Side-chain swaps in a minibinder against an alphaproteobacterial transcriptional regulator

An arginine on one of the target's strands was the most distinctive residue of the site, a long, positively charged side chain flanked in sequence by two isoleucines. The site also took in a nearby helix and several charged loop residues. The target was a transcriptional regulator from Alphaproteobacteria, possibly just one domain of it, and the binder was a 94-residue minibinder. Nothing here was measured in the laboratory, and all structures and binding effects are computed predictions.

Target sequence: MLSGIQIKMARSALDWSLKDLADACGLSEKTIRRLESERMIQSTTVKTLTLVKSTLEAAGIEFLGTPDDRPGIRIGRPSSKCE

Starting binder: SIYQRRAVRFLRRLARNTWGDNARLFLFASESPKRLLAVIVYVEGGVEKRAIVVRMRVEDGREVFFARYISISTFERLKRRYGEPEEVDIYAED

Here is the predicted structure of the unmutated complex.
């Protein structure tokens, strides 16, 4: 399961707009906005959350924790260049 | 540190991309170059202030961010515990 704050963080790490994430998931911007807004979990299906999570993971985001236990992200590095 | 600078860039984007002009970003002082504590205060519904706390640490040379929603009273308690934070302009260039 994924929380709205984790989605906000992931999208910002990728520098994606709401439209970018919506297009990548095949969902509306309104749906993405609802998923990101506040701590709302009751109006979203597991299927929708799984789709968004998978989309963001494919783009290089690693999700940490759970909505109830230290939700977080690790930012991926697609380049092999030395840091 | 490089980790803290990158974390601030990410936090500015998070605030701008999510709440725009309705968000203010605050950074607490950190003696550790691999940790950062921040709070974003935002307005929801035009009038209600809310906040999230974001903690950064470094794992395997990469920044990891953890976040949770907090009340404004929790933010005030953080100020008493850790000192007054510095407000960062979310639109400034790094």
């Amino acid at each position: 399961m994924l929380s709205g704050i984790q989605i906000k963080m992931a999208r910002s790490a990728l520098d994606w707009s709401l439209k970018d994430l919506a297009d990548a998931c095949g969902l509306s911007e309104k749906t993405i906005r609802r998923l990101e807004s506040e701590r709302m979990i009751q109006s979203t299906t597991v299927k929708t959350l799984t789709l968004v999570k998978s989309t963001l993971e494919a783009a290089g985001i690693e999700f940490l924790g759970t909505p109830d236990d230290r939700p977080g992200i690790r930012i991926g590095r697609p380049s092999s260049k030395c840091e | 540190s490089i980790y803290q600078r990158r974390a601030v860039r990410f936090l500015r984007r998070l605030a701008r991309n999510t709440w725009g002009d309705n968000a203010r970003l605050f950074l607490f002082a950190s003696e550790s170059p691999k940790r950062l504590l921040a709070v974003i205060v935002y307005v929801e519904g035009g009038v209600e202030k809310r906040a999230i706390v974001v903690r950064m640490r470094v794992e395997d040379g990469r920044e990891v961010f953890f976040a949770r929603y907090i009340s404004i009273s929790t933010f005030e308690r953080l100020k008493r515990r850790y000192g007054e934070p510095e407000e960062v302009d979310i639109y400034a260039e790094d």

In the starting model, the binder's fourth strand ran alongside the target strand carrying that arginine, Arg74. Binder Phe65 and Ala67 made backbone hydrogen bonds with target Ile73 and Pro71, while binder Glu59 formed a salt bridge with Arg74. From the binder's first helix, Phe10 and Leu14 covered the target helix around Met9 and Ser12. Each mutant carried one swap in the binder and was compared with the parent, the best design up to that point.

R62Y was predicted to be neutral. Binder Arg62, on the fourth strand, had rested against target Arg74, bringing two positive charges together. Tyrosine kept the contact without the like charge and also reached target Gly76. Elsewhere, binder Arg57 came close to target Arg70, so one repulsion may have been traded for another. The starting design remained the parent.

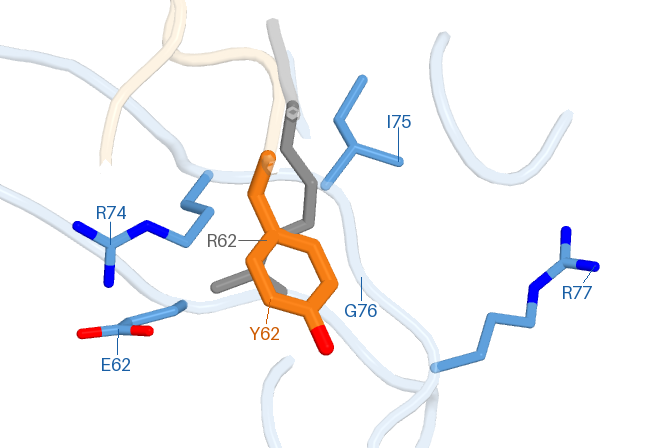
The R62Y swap near target Glu62, Arg74, Gly76 and Arg77, with the old side chain in gray, the new one in orange and target residues in blue. Throughout, dashed lines are the polar contacts of just the one model drawn; only those that persist from model to model count as bonds in the text.

The T18S mutant was a better predicted binder. Thr18, on the binder's first helix, had leaned on target Lys8, whereas serine only grazed Lys8 and Arg11. Next door, binder Asn17 gained a hydrogen bond involving the backbone with target Arg11. Removing a methyl group may have let the helix settle a little differently. This mutant became the parent.

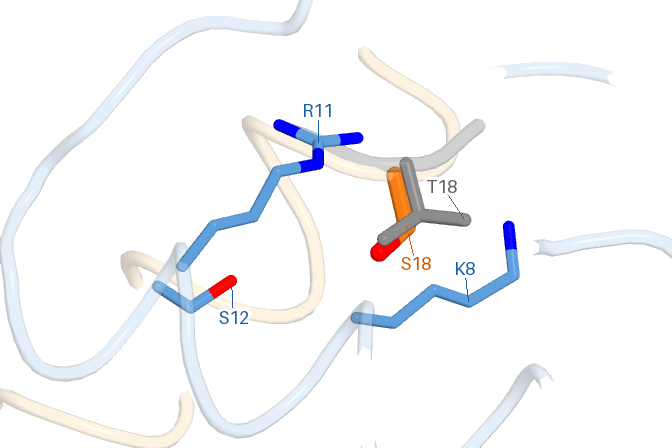
The T18S swap beside target Lys8, Arg11 and Ser12.

V64L left predicted binding essentially unchanged. On the binder's fourth strand, valine and leucine both lay against target Leu64 and Arg74. The extra carbon found no new partner, which suggested that either aliphatic side chain covered this patch adequately. Valine was retained.

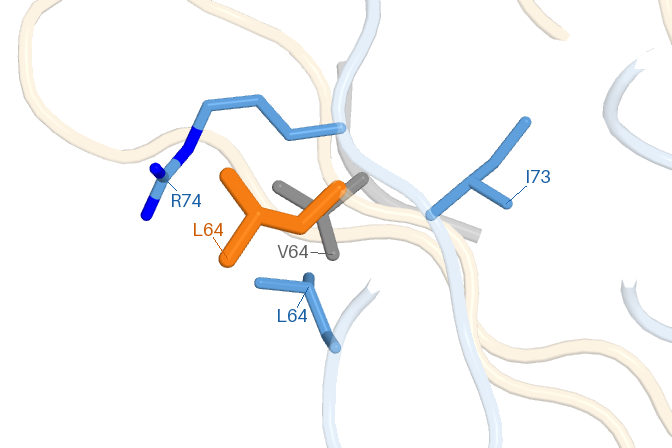
The V64L swap with target Leu64, Ile73 and Arg74.

R68E was predicted to improve binding. Position 68 was also on the fourth strand, but neither arginine nor glutamate made a lasting contact with the target. Binder Arg13 came to rest on target Ser12, and binder Asn17 exchanged its hydrogen bond with target Arg11 for side-chain packing. Binder Trp19 and Tyr42 lost their contacts with target Lys8 and Glu38. These mixed changes did not explain the gain, although lowering the positive charge of an arginine-rich binder may have suited a site with several basic residues. The parent now carried T18S/R68E.

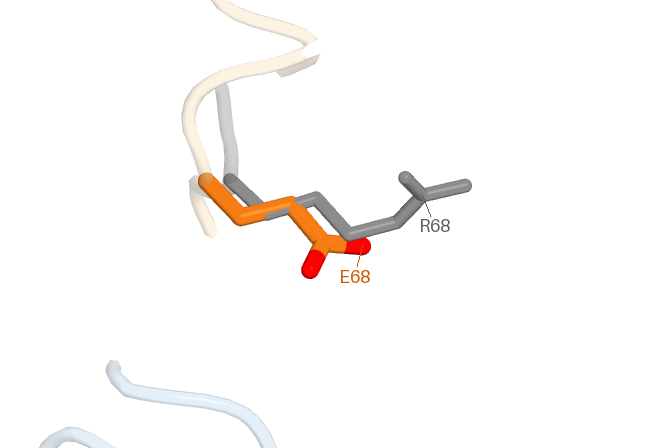
The R68E swap, with no target residue near enough to be drawn.

The A29P mutant was a far poorer predicted binder. Residue 29 sat in a binder loop and had no steady target contact as alanine or proline. Binder Arg13 and Asn17 slipped off target Ser12 and Arg11, while binder Ser18 and Tyr42 gained contacts with target Lys8 and Glu38. Those shifts hardly accounted for so large a loss. Proline restricts the backbone and lacks an amide hydrogen, so it may have disturbed the binder's own fold. Alanine stayed.

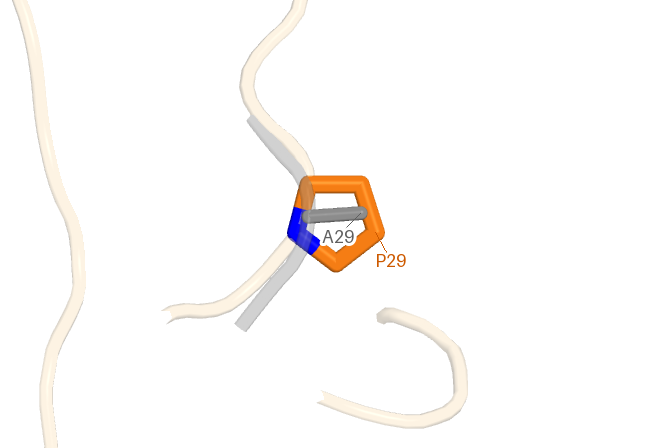
The A29P swap, which had no target residue within drawing range.

F10W was predicted to be deleterious. In the parent, Phe10 of the binder's first helix spanned two parts of the target, touching Met9, Ser12 and Ala13 on the helix and Ile73 and Ile75 on the strand. Tryptophan kept the helix contacts and added a hydrogen bond to the Met9 backbone, but lost both isoleucines. Binder Arg13 also left target Ser12. The larger ring apparently fitted this hydrophobic junction less well, and the swap was dropped.

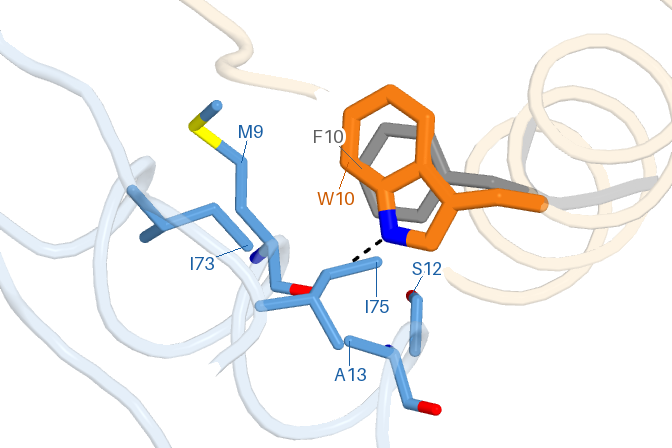
The F10W swap among target Met9, Ser12, Ala13, Ile73 and Ile75.

E63K was predicted to be beneficial. Binder residue 63, on the fourth strand, made a backbone-to-backbone hydrogen bond with target Ile75 both before and after the swap. Lysine added a hydrogen bond to the backbone of Glu83, the target's C-terminal residue. Binder Arg9 formed a salt bridge with Glu83, and binder Arg62 reached target Arg77, though binder Arg13 lost its packing against target Ser12. Removing a negative charge plausibly made it easier for the target's acidic end to approach. T18S/R68E/E63K became the parent.

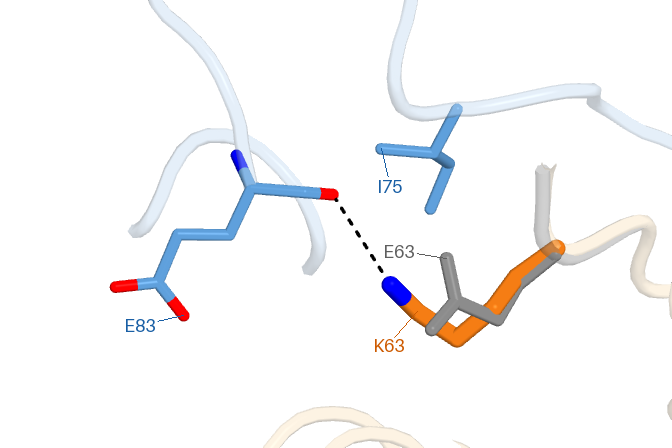
The E63K swap with target Ile75 and Glu83.

K63L made no appreciable difference to predicted binding. Leucine preserved the backbone pairing with target Ile75 but gave up the hydrogen bond to target Glu83. The salt bridge from binder Arg9 went too, while binder Arg13 returned to target Ser12. The Glu83 contacts therefore looked dispensable, and the earlier gain probably owed more to removing glutamate than to adding lysine. The parent kept Lys63.

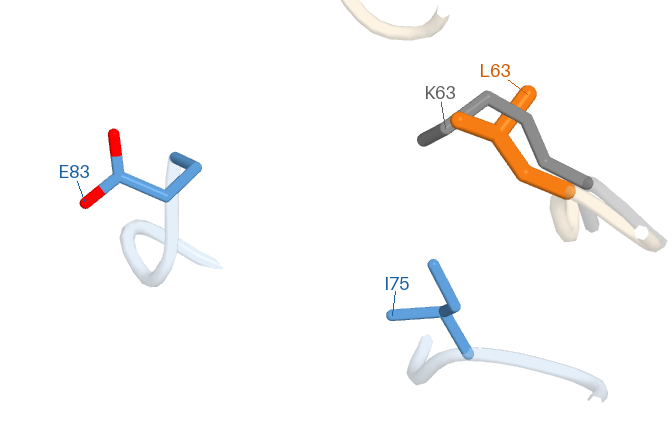
The K63L swap, shown with target Ile75 and Glu83.

S18T, a reversion, was predicted to be neutral. Threonine restored the fuller contact with target Lys8, which serine had only brushed, and binder Tyr69 lost its hydrogen bond to that lysine. The two changes may have offset each other. Serine's earlier advantage thus seemed to depend on the rest of the design, but it stayed in the parent.

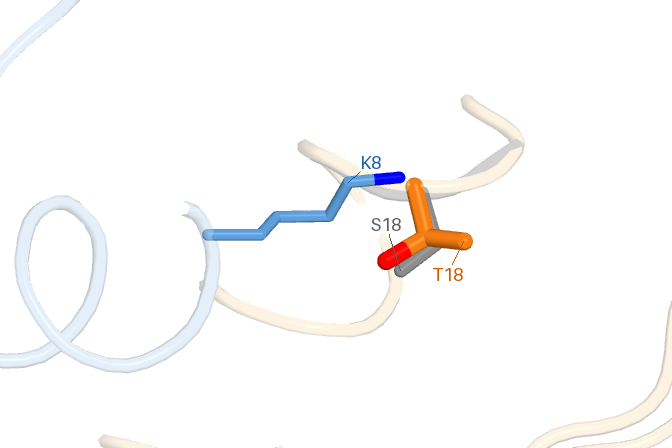
The S18T swap next to target Lys8.

R50L was predicted to impair binding. Arg50, on the binder's third strand, formed a salt bridge with target Glu38 in the parent, whereas leucine made no lasting target contact. Binder Tyr69 lost its hydrogen bond to target Lys8, binder Ser18 and Trp19 moved against that lysine, and binder Asn17 traded packing for a hydrogen bond at target Arg11. A shorter, nonpolar side chain had little to offer an acidic loop residue, which probably contributed to the loss. Arginine was kept.

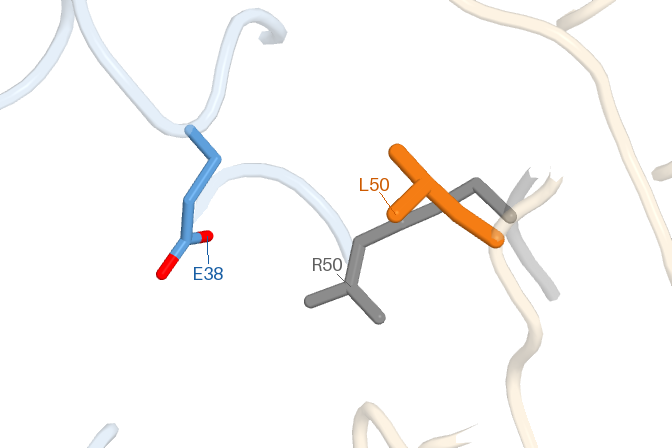
The R50L swap with target Glu38.

The R62D mutant was a much poorer predicted binder. In this parent, binder Arg62 did more than it had at the start, forming a salt bridge with target Glu62 and lying along target Arg74, Gly76 and Arg77. Aspartate replaced the like-charge pairing with a salt bridge to Arg74, kept Gly76 and made a hydrogen bond to the Arg77 backbone. However, it lost the Glu62 bridge and the packing against Arg77, and the bond between binder Tyr69 and target Lys8 disappeared. Complementing Arg74 seemed a poor exchange for arginine's wider reach, and the parent stood.

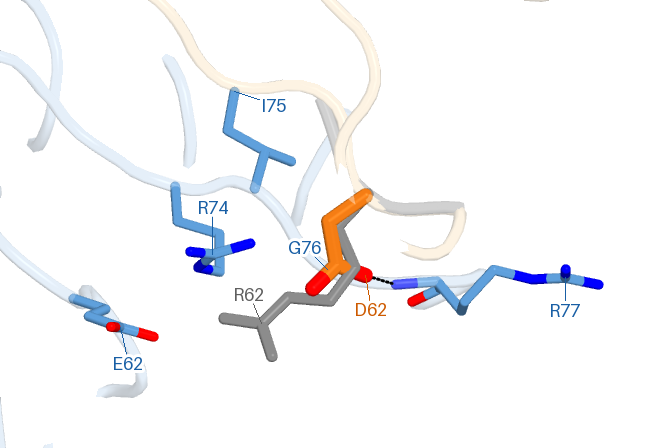
The R62D swap among target Glu62, Arg74, Gly76 and Arg77.

S18W was predicted to be strongly deleterious. Where binder Ser18 had scarcely met target Lys8, tryptophan pressed against both Lys8 and Ile5. Binder Ile52 lost its contact with Ile5, and binder Tyr69 its hydrogen bond to Lys8. The bulky ring appeared to displace existing partners of the target helix, in a place that had accommodated both serine and threonine. It was not carried forward.

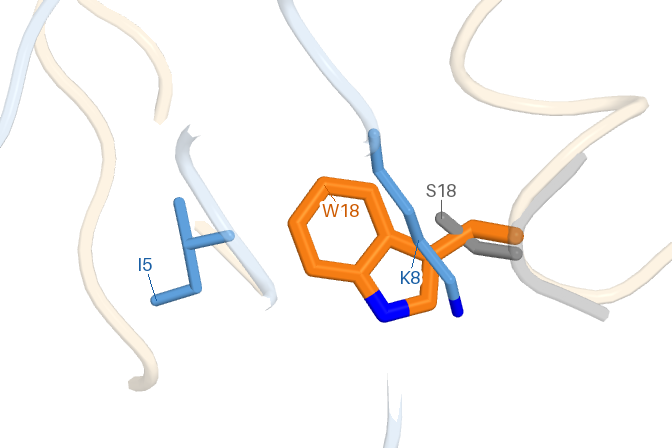
The S18W swap beside target Ile5 and Lys8.

R62P was predicted to impair binding severely. Proline kept none of the arginine's contacts with target Glu62, Arg74, Gly76 and Arg77, and the binder shifted on the target. Binder Phe65 lost its packing against target Ile73, and binder Arg9 and Tyr69 lost their bonds to target Glu83 and Lys8. Beyond removing the arginine, proline probably distorted the strand right beside the backbone pairing at residue 63. The parent was unchanged.

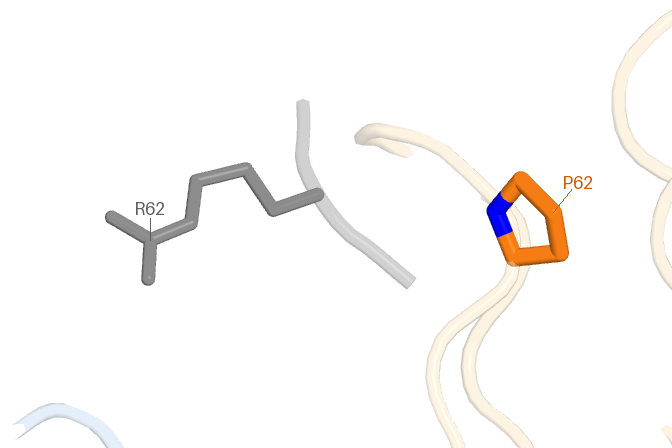
The R62P swap, with the old binder laid onto the new pose and no target residue close enough to draw.

The R62L mutant was a markedly poorer predicted binder. Leucine still touched target Arg74, Gly76 and Arg77 and removed the like charge, but could not form the salt bridge to target Glu62. Among other shifts, binder Asn17 came off target Arg11 and binder Tyr69 lost its bond to target Lys8. The missing Glu62 bridge was common to aspartate, proline and leucine, making it a plausible cause. Tyrosine had been tolerated, but in the starting design, where there was no such bridge to lose. Arg62 stayed.

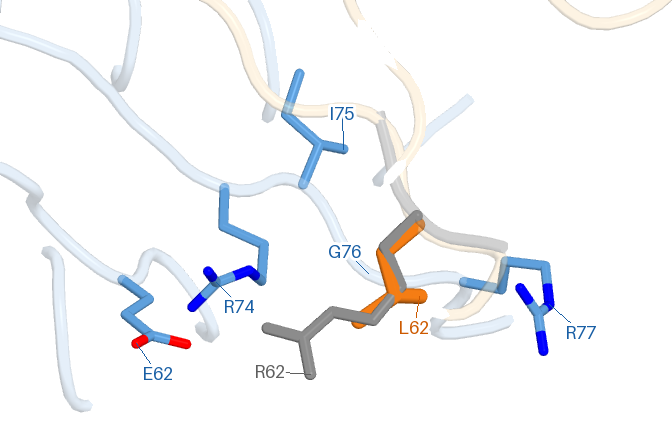
The R62L swap with target Glu62, Arg74, Gly76 and Arg77.

R13F was predicted to be deleterious. Arg13, on the binder's first helix, had donated a hydrogen bond to the backbone of target Ser12 and lain against target Asp15. Phenylalanine touched both residues but could not make the bond, and the salt bridge between binder Arg9 and target Glu83 was also lost. This polar, acidic edge seemed better served by a positively charged donor than by an aromatic ring, and arginine was retained.

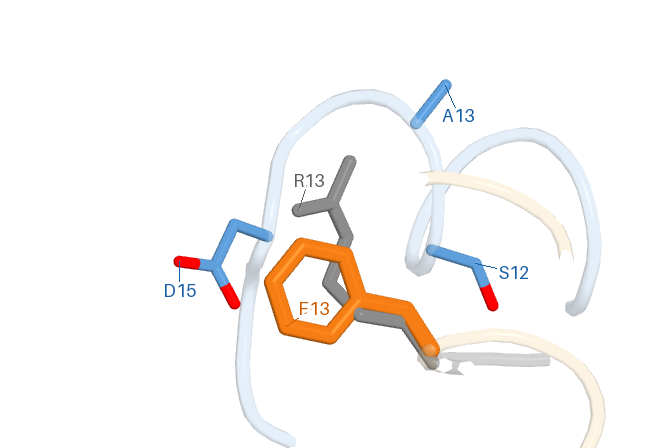
The R13F swap near target Ser12, Ala13 and Asp15.

Y69E was predicted to be neutral. Tyr69, on the binder's fourth strand, had touched target Ile5 and Glu38 and made a hydrogen bond to target Lys8. Glutamate held none of these contacts, and the salt bridge from binder Arg50 to Glu38 vanished too. The contacts did not explain this tolerance. It suggested that losing the Tyr69 bond had not by itself caused the earlier setbacks, and that the cost of R50L involved more than one salt bridge. Tyrosine stayed.

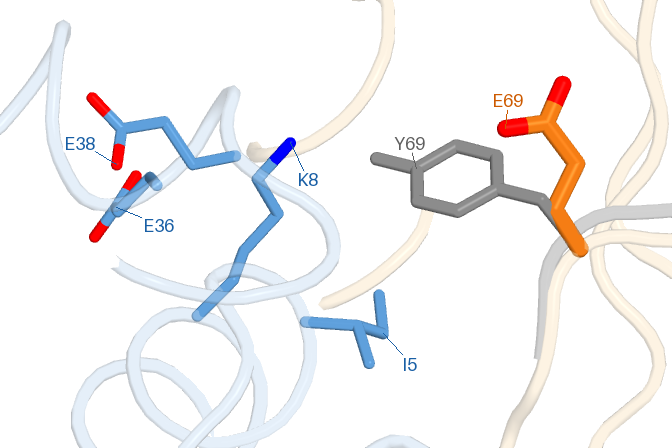
The Y69E swap with target Ile5, Lys8, Glu36 and Glu38.

The best design overall was T18S/R68E/E63K, a far better predicted binder than the starting design, with a confidently modelled interface.

Final binder: SIYQRRAVRFLRRLARNSWGDNARLFLFASESPKRLLAVIVYVEGGVEKRAIVVRMRVEDGRKVFFAEYISISTFERLKRRYGEPEEVDIYAED

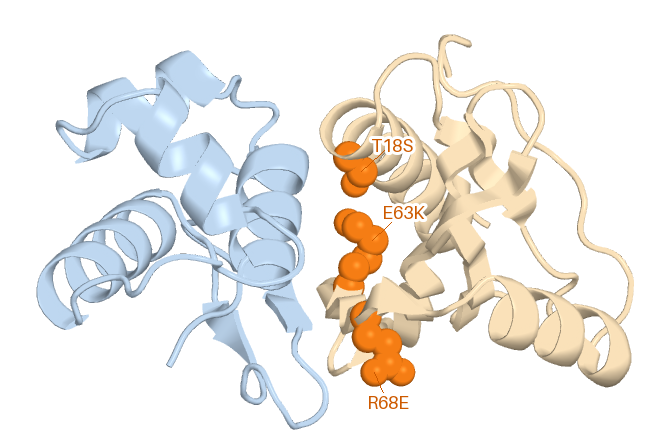
The whole final complex, with the target in pale blue, the binder in pale orange and the side chains that differ from the start as orange spheres.

The predictions favored a binder that paired a strand with the target and laid a helix beside it. Binder residues 63, 65 and 67 supplied backbone hydrogen bonds to target Ile75, Ile73 and Pro71. Phe65 and Phe66, with valine or leucine at 64, covered the target's strand surface, while Leu14 and Ile52 met its helix, although of these only position 64 was varied. At binder position 10, phenylalanine was preferred to tryptophan for the junction between target Met9 and Ile73.

Around that core, the predictions favored arginine at binder position 62, where it could reach target Glu62 despite the nearby Arg74, at 13 beside target Ser12 and Asp15, and at 50 facing target Glu38. They favored a small residue at 18, lysine or leucine over glutamate at 63, and glutamate over arginine at 68, while 69 accepted tyrosine or glutamate. The changes to avoid were bulk near target Ile5 and Lys8, proline at binder position 29 or 62, and a hydrophobic or acidic replacement for an arginine already paired with an acidic target residue.